# A nanobody against a Bacteroidaceae antitoxin

The nanobody covers a largely helical surface of a Bacteroidaceae antitoxin, where aspartates and glutamates lie among nonpolar side chains. All structures and shifts in binding described here are computational predictions, not experimental observations.

Target sequence: MRSISNEQIVDMLRFVERQTVFVLETTADVKTYHDFLTNMSGMVLFNSTCMCLQTIGETIRQVDDLTAGNLFARYPSTPWKQIIGMRNIISHEYLSVDTELVFDITREELAPLLADLRRVLADIDNAT

Starting nanobody: QVQLVESGGGMVQPGGSLRLSCAASGFTFSAYKMSWVRRAPGKGPEWVSYITKAGSFKLYADSVKGRFTISRDNAKNTLYLQMNSLKPEDTALYYCARSKFLYYGNAYWGQGTQVTVSS

Co-folded model of the target and the binder:
Amino acid sequence: MRSISNEQIVDMLRFVERQTVFVLETTADVKTYHDFLTNMSGMVLFNSTCMCLQTIGETIRQVDDLTAGNLFARYPSTPWKQIIGMRNIISHEYLSVDTELVFDITREELAPLLADLRRVLADIDNAT
Amino acid sequence: QVQLVESGGGMVQPGGSLRLSCAASGFTFSAYKMSWVRRAPGKGPEWVSYITKAGSFKLYADSVKGRFTISRDNAKNTLYLQMNSLKPEDTALYYCARSKFLYYGNAYWGQGTQVTVSS
Repeated sequence: MRSISNEQIVDMLRFVERQTVFVLETTADVKTYHDFLTNMSGMVLFNSTCMCLQTIGETIRQVDDLTAGNLFARYPSTPWKQIIGMRNIISHEYLSVDTELVFDITREELAPLLADLRRVLADIDNAT
Repeated sequence: QVQLVESGGGMVQPGGSLRLSCAASGFTFSAYKMSWVRRAPGKGPEWVSYITKAGSFKLYADSVKGRFTISRDNAKNTLYLQMNSLKPEDTALYYCARSKFLYYGNAYWGQGTQVTVSS
């Protein structure tokens, strides 16, 4: 039987899934990291992308806290610590973000993250 | 064929410095993010540092922050690690690797260069 805390965890993970899909889809036509810098629409997309990445990292941190680390410990091949650290993608010291880093994350790392999120969600659904 | 060849290791006293190099060939070096990873005796791999394709962003493990500096020269296809204020716990086999920011454990590895810090 699903508890209230299990339903909350699933809702949070589905939110992360939607954010991840949103970034993948909205950045699909970004060809180089310079595209984030060359015009207003690129800079708006860059800001949106950064906010989504921070939200993904923070929401995963909250899930880890709510599950006392027990959920993600079952998935040691996923770099949960690095994903949580993404919530600090804006430099605290300079209030700045590395555009190349953001672009590389969108191109190379969000697809495997999405796959890992979906695996966790499927496992939770099957266990309840 | 992808090759990564590390060099510049050796024996050094605590507080000393070393500069590691990694010569890359068989691929477009400037198209890849790079990391340094080390393996201490009897331990698994420990990520040390990361650098983006153009070198605009650098990240360090807490254990080496302020002491180690990663850099790259894309014209020379070479990655560097400047190691200062070395400690005995820095003793390890150091590898360069093609890497990612989040999923960093999936890179091609070199053969490694040994760094030994002891009196």

Residues are numbered sequentially along each chain, not by an antibody scheme. Each mutant is made from and compared with the baseline, the best design so far. The changes fall in the binder's recognition loops, CDR1 to CDR3.

## Leucine 102 to histidine

Changing leucine 102 to histidine in CDR3 lowers predicted affinity. The leucine rests against target Gln82, Ile83, Met86 and Glu109. The mutant cannot be placed reliably, but a polar ring probably suits this partly greasy patch poorly.

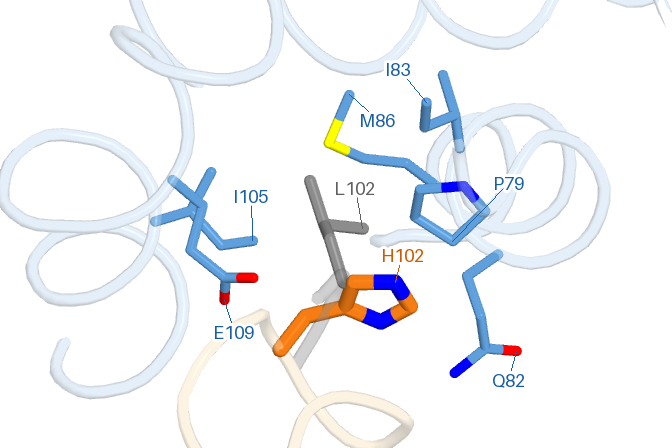
Leucine 102 (gray) to histidine (orange), overlaid on the baseline pose, with target Gln82, Ile83, Met86 and Glu109 in blue. These views use one predicted model apiece and draw its polar contacts as dashes; a bond that most other predictions lack is treated as absent in the text.

## Glycine 55 to glutamine, phenylalanine 101 to serine

Predicted binding is weaker with glycine 55 to glutamine in CDR2 and phenylalanine 101 to serine in CDR3. The glycine grazes target Glu100, while the phenylalanine covers target Leu101 and Ile105. No dependable pose emerges; lost loop flexibility or lost nonpolar packing could be responsible.

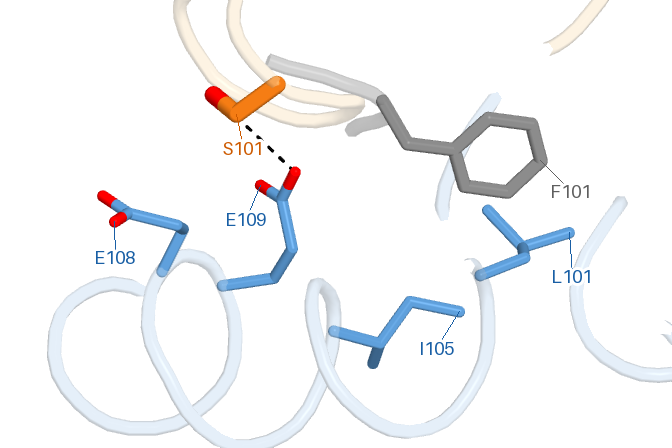
Phenylalanine 101 to serine, beside target Leu101, Ile105 and Glu109.

## Phenylalanine 101 to tyrosine, tyrosine 104 to leucine

Pairing phenylalanine 101 to tyrosine with tyrosine 104 to leucine gives lower predicted affinity. One change adds a hydroxyl to a ring in nonpolar surroundings, and the other removes a ring lying against target Gln82. The mutant's placement is uncertain, and the effects cannot be separated.

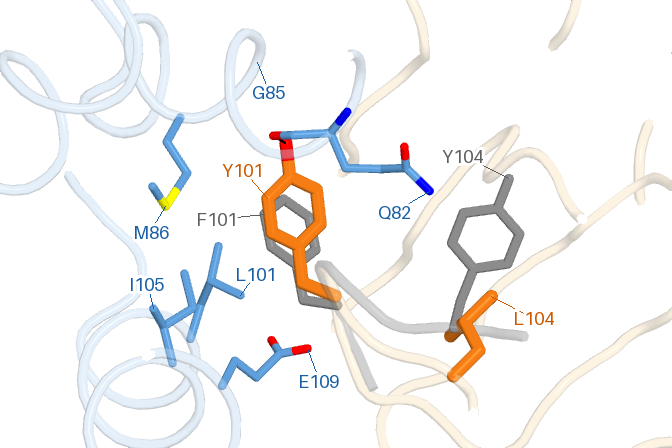
Phenylalanine 101 to tyrosine and tyrosine 104 to leucine, near target Gln82, Leu101 and Ile105.

## Lysine 33 to histidine, lysine 100 to tyrosine

With lysine 33 to histidine in CDR1 and lysine 100 to tyrosine in CDR3, predicted affinity is essentially unchanged. His33 gives up a salt bridge to target Glu108 and hydrogen-bonds to Asp104, while Tyr100 leans on target Glu108 instead of Glu109. Gains and losses may cancel, and the starting design remains the baseline.

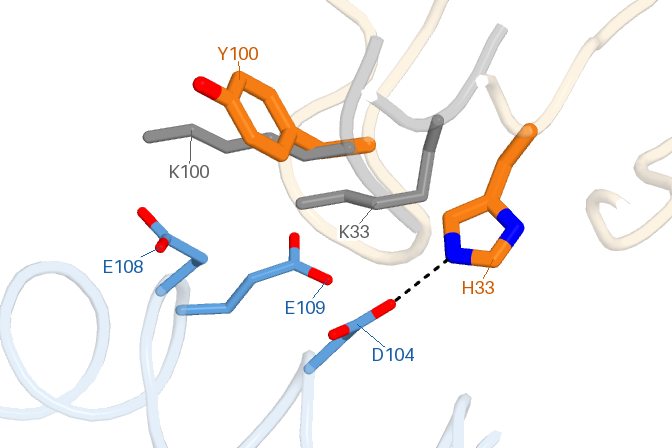
Lysine 33 to histidine and lysine 100 to tyrosine, with target Asp104, Glu108 and Glu109.

## Phenylalanine 57 to tyrosine, tyrosine 103 to tryptophan

The mutant combining phenylalanine 57 to tyrosine in CDR2 with tyrosine 103 to tryptophan in CDR3 has weaker predicted binding. In the baseline, Phe57 meets target Asp98 and Leu101, and Tyr103 nestles among target Pro79, Pro112 and Leu113, hydrogen-bonding to Asp116. Tryptophan is bulkier and lacks the hydroxyl, a plausible cost, though no trustworthy pose supports this reading.

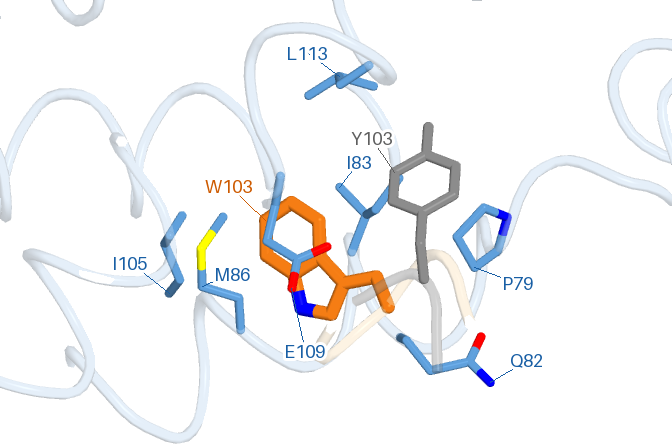
Tyrosine 103 to tryptophan, near target Pro79, Ile83, Glu109 and Leu113.

## Tyrosine 104 to arginine

Predicted affinity is higher after changing tyrosine 104 to arginine in CDR3, and this mutant becomes the baseline. The tyrosine lies against target Gln82, which the arginine only brushes, so direct contacts do not explain the gain. A positive charge may suit the acidic surface at longer range.

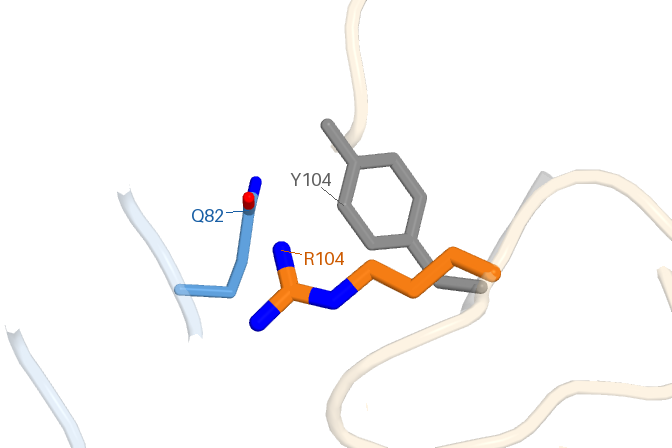
Tyrosine 104 to arginine, beside target Gln82.

## Phenylalanine 101 to leucine

On its own, phenylalanine 101 to leucine makes predicted binding much weaker. In the current baseline, the ring touches target Ile89, Leu101 and Ile105. The smaller leucine may fail to span that patch, although the mutant's position is unresolved.

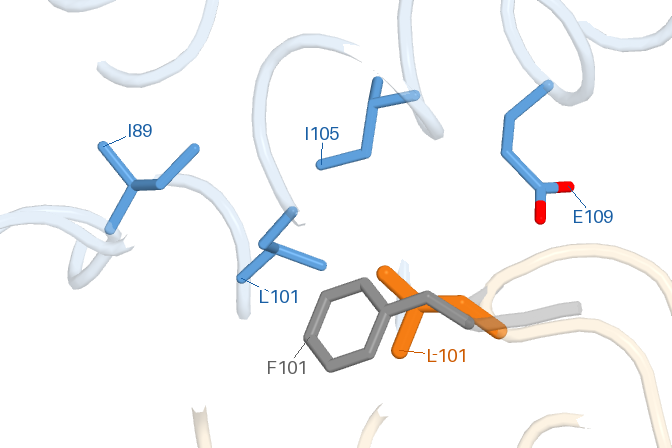
Phenylalanine 101 to leucine, with target Ile89, Leu101 and Ile105.

## Alanine 31 to serine, lysine 33 to methionine

Together in CDR1, alanine 31 to serine and lysine 33 to methionine give higher predicted affinity, and both are kept. Neither residue at position 31 contacts the target consistently. Met33 loses the salt bridge to target Glu108 but lies along both Asp104 and Glu108, while binder Tyr50 and Thr52 gain packing against target Leu101. A closer fit may outweigh the lost charge, though neither change is tested alone.

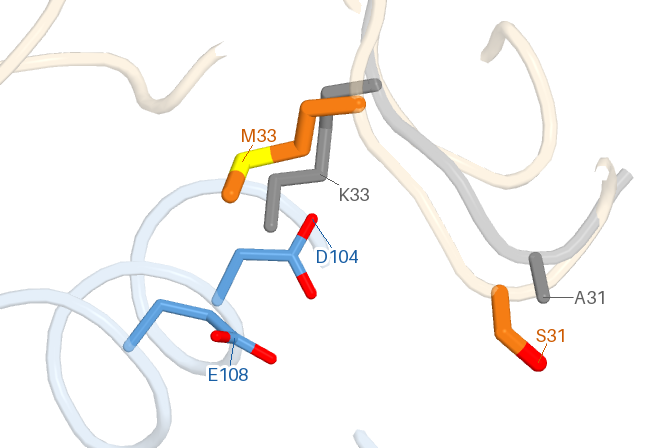
Alanine 31 to serine and lysine 33 to methionine, with target Asp104 and Glu108.

## Threonine 52 to asparagine

Changing threonine 52 to asparagine in CDR2 leaves predicted affinity far lower. Threonine hydrogen-bonds to target Glu100 and sits against Glu100 and Leu101. Asparagine meets target Asp98 instead, and the binder shifts, losing the packing of Met33 and the backbone bond from Lys53 to target Glu100. The compact threonine seems to hold this loop in register.

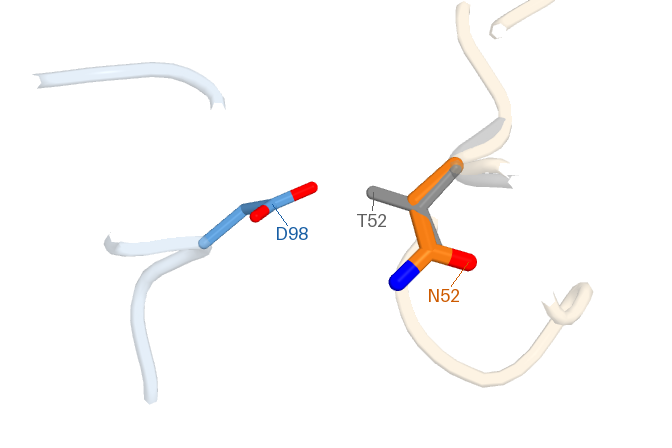
Threonine 52 to asparagine near target Asp98, with the baseline binder overlaid on the new pose.

## Lysine 100 to arginine, phenylalanine 101 to leucine

When lysine 100 to arginine accompanies phenylalanine 101 to leucine, predicted binding is stronger, and both changes enter the baseline. Like lysine, Arg100 rests on target Glu108 and Glu109 and hydrogen-bonds to the Glu108 backbone. Binder Leu101 keeps a backbone bond to target Glu109 but loses the ring's packing, while binder Phe57 gains contact with target Ile89.

The same leucine was costly earlier, so its effect appears to depend on context. Arg100, the intervening CDR1 changes, or both may make the difference.

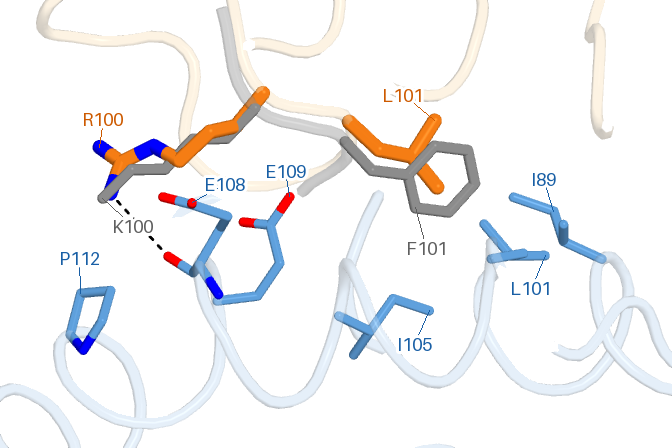
Lysine 100 to arginine and phenylalanine 101 to leucine, near target Ile89, Ile105, Glu108 and Glu109.

## Arginine 100 to threonine

Much weaker predicted binding follows the change of arginine 100 to threonine. Threonine hydrogen-bonds to target Glu109 but loses the packing along both glutamates and the bond to the Glu108 backbone. Reach, probably helped by positive charge, appears to matter here.

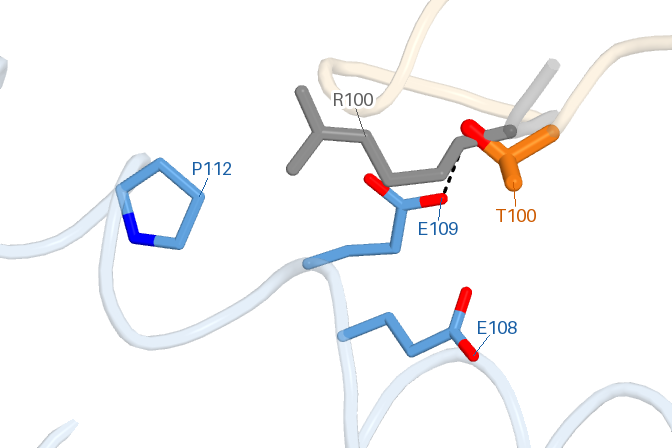
Arginine 100 to threonine, beside target Glu108, Glu109 and Pro112.

## Phenylalanine 57 to tyrosine, tyrosine 103 to phenylalanine

Predicted affinity is far lower for phenylalanine 57 to tyrosine with tyrosine 103 to phenylalanine. The binder adopts a different pose, with Tyr57 against target Asn88, Ile89 and His92, and Phe103 making no lasting contact. Losing the hydrogen bond to target Asp116 may release CDR3, but the added hydroxyl at position 57 could also contribute.

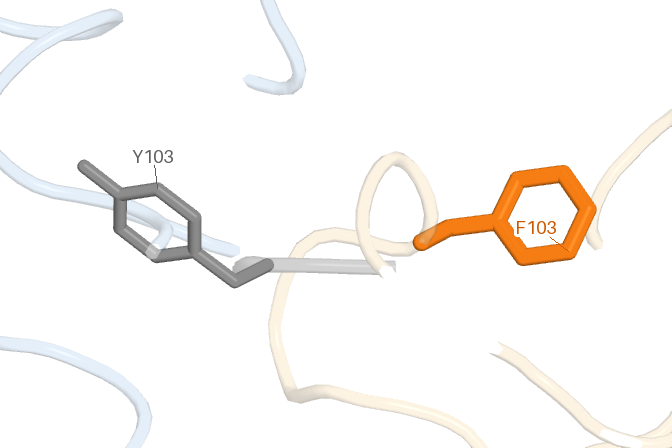
Tyrosine 103 to phenylalanine, with the baseline binder overlaid on the new pose and no target residue near enough to draw.

## Alanine 54 to glutamate, tyrosine 103 to phenylalanine

Combining alanine 54 to glutamate in CDR2 with tyrosine 103 to phenylalanine greatly weakens predicted binding. Ala54 touches target Tyr33 and bonds through its backbone to target Glu100. The mutant has no reliable pose; repulsion from Glu100 and loss of the binder's Tyr103 hydroxyl are both possible causes.

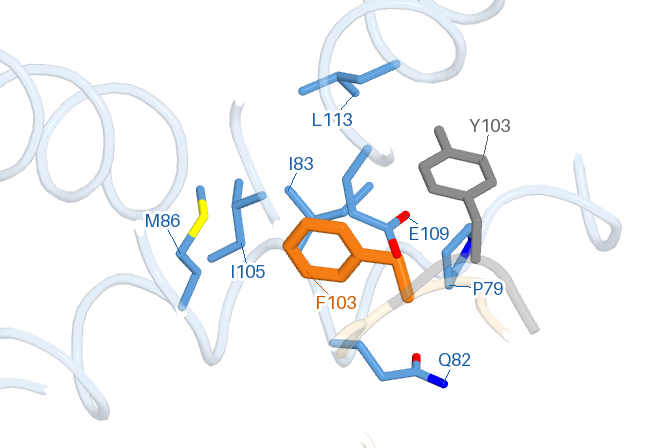
Tyrosine 103 to phenylalanine, near target Pro79, Ile83, Glu109 and Leu113.

## Phenylalanine 57 to tryptophan, leucine 102 to aspartate

The mutant carrying phenylalanine 57 to tryptophan and leucine 102 to aspartate has much lower predicted affinity. Its arrangement on the target is unclear. Tryptophan may crowd the space by target Ile89, Asp98 and Leu101, while aspartate would bring a negative charge beside target Met86 and Glu109.

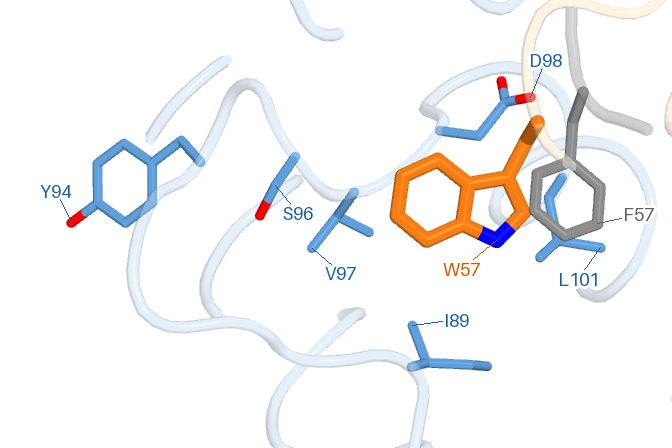
Phenylalanine 57 to tryptophan, among target Ile89, Tyr94, Asp98 and Leu101.

## Phenylalanine 57 to methionine, arginine 100 to lysine

With phenylalanine 57 to methionine and arginine 100 to lysine, predicted binding is far weaker. A flexible chain replaces the ring against target Ile89 and Leu101, and the binder again pairs Lys100 with its own Leu101, a combination that fared badly before. Either could matter, and no convincing pose distinguishes them.

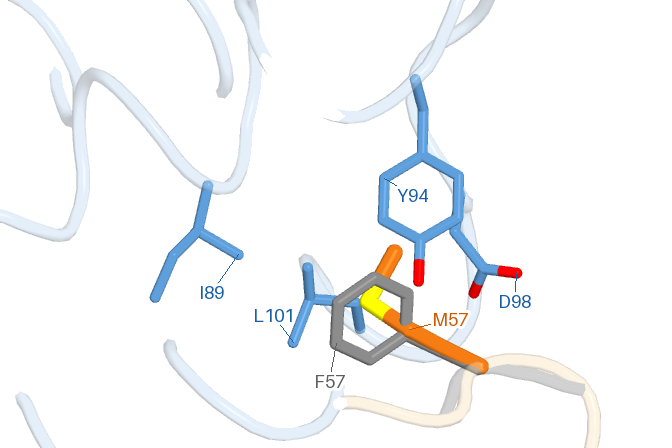
Phenylalanine 57 to methionine, overlaid on the baseline pose, with target Ile89, Tyr94, Asp98 and Leu101.

## What the target wants from a binder

The best design of the series carries alanine 31 to serine, lysine 33 to methionine, lysine 100 to arginine, phenylalanine 101 to leucine and tyrosine 104 to arginine. Its predicted affinity is far higher than that of the start, with moderate confidence in the modelled interface.

Final nanobody: QVQLVESGGGMVQPGGSLRLSCAASGFTFSSYMMSWVRRAPGKGPEWVSYITKAGSFKLYADSVKGRFTISRDNAKNTLYLQMNSLKPEDTALYYCARSRLLYRGNAYWGQGTQVTVSS

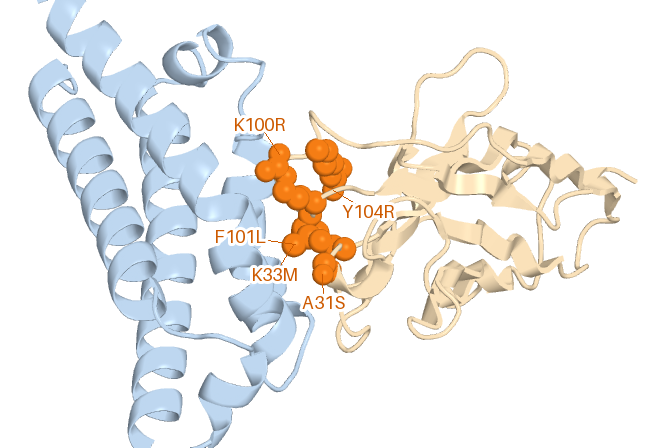
The final complex, with the target pale blue, the binder pale orange and side chains that differ from the start as orange spheres.

CDR2 and CDR3 carry most of the interface. In CDR2, the predictions favor compact Thr52 and its small neighbors hydrogen-bonding to target Glu100, with Phe57 covering target Ile89 and Leu101. In CDR3, they favor long, positive Arg100 along target Glu108 and Glu109, nonpolar Leu102 against target Met86, and Tyr103 reaching target Asp116. The evidence for Phe57 and Tyr103 comes only from paired changes.

Elsewhere on the binder, arginine is preferred to tyrosine at 104, position 33 needs no salt bridge, and leucine at 101 is supported only alongside Arg100, Ser31 and Met33. The predictions argue against asparagine at 52, a short side chain at 100 and a polar one at 102, and, less directly, against adding negative charge near this acidic surface.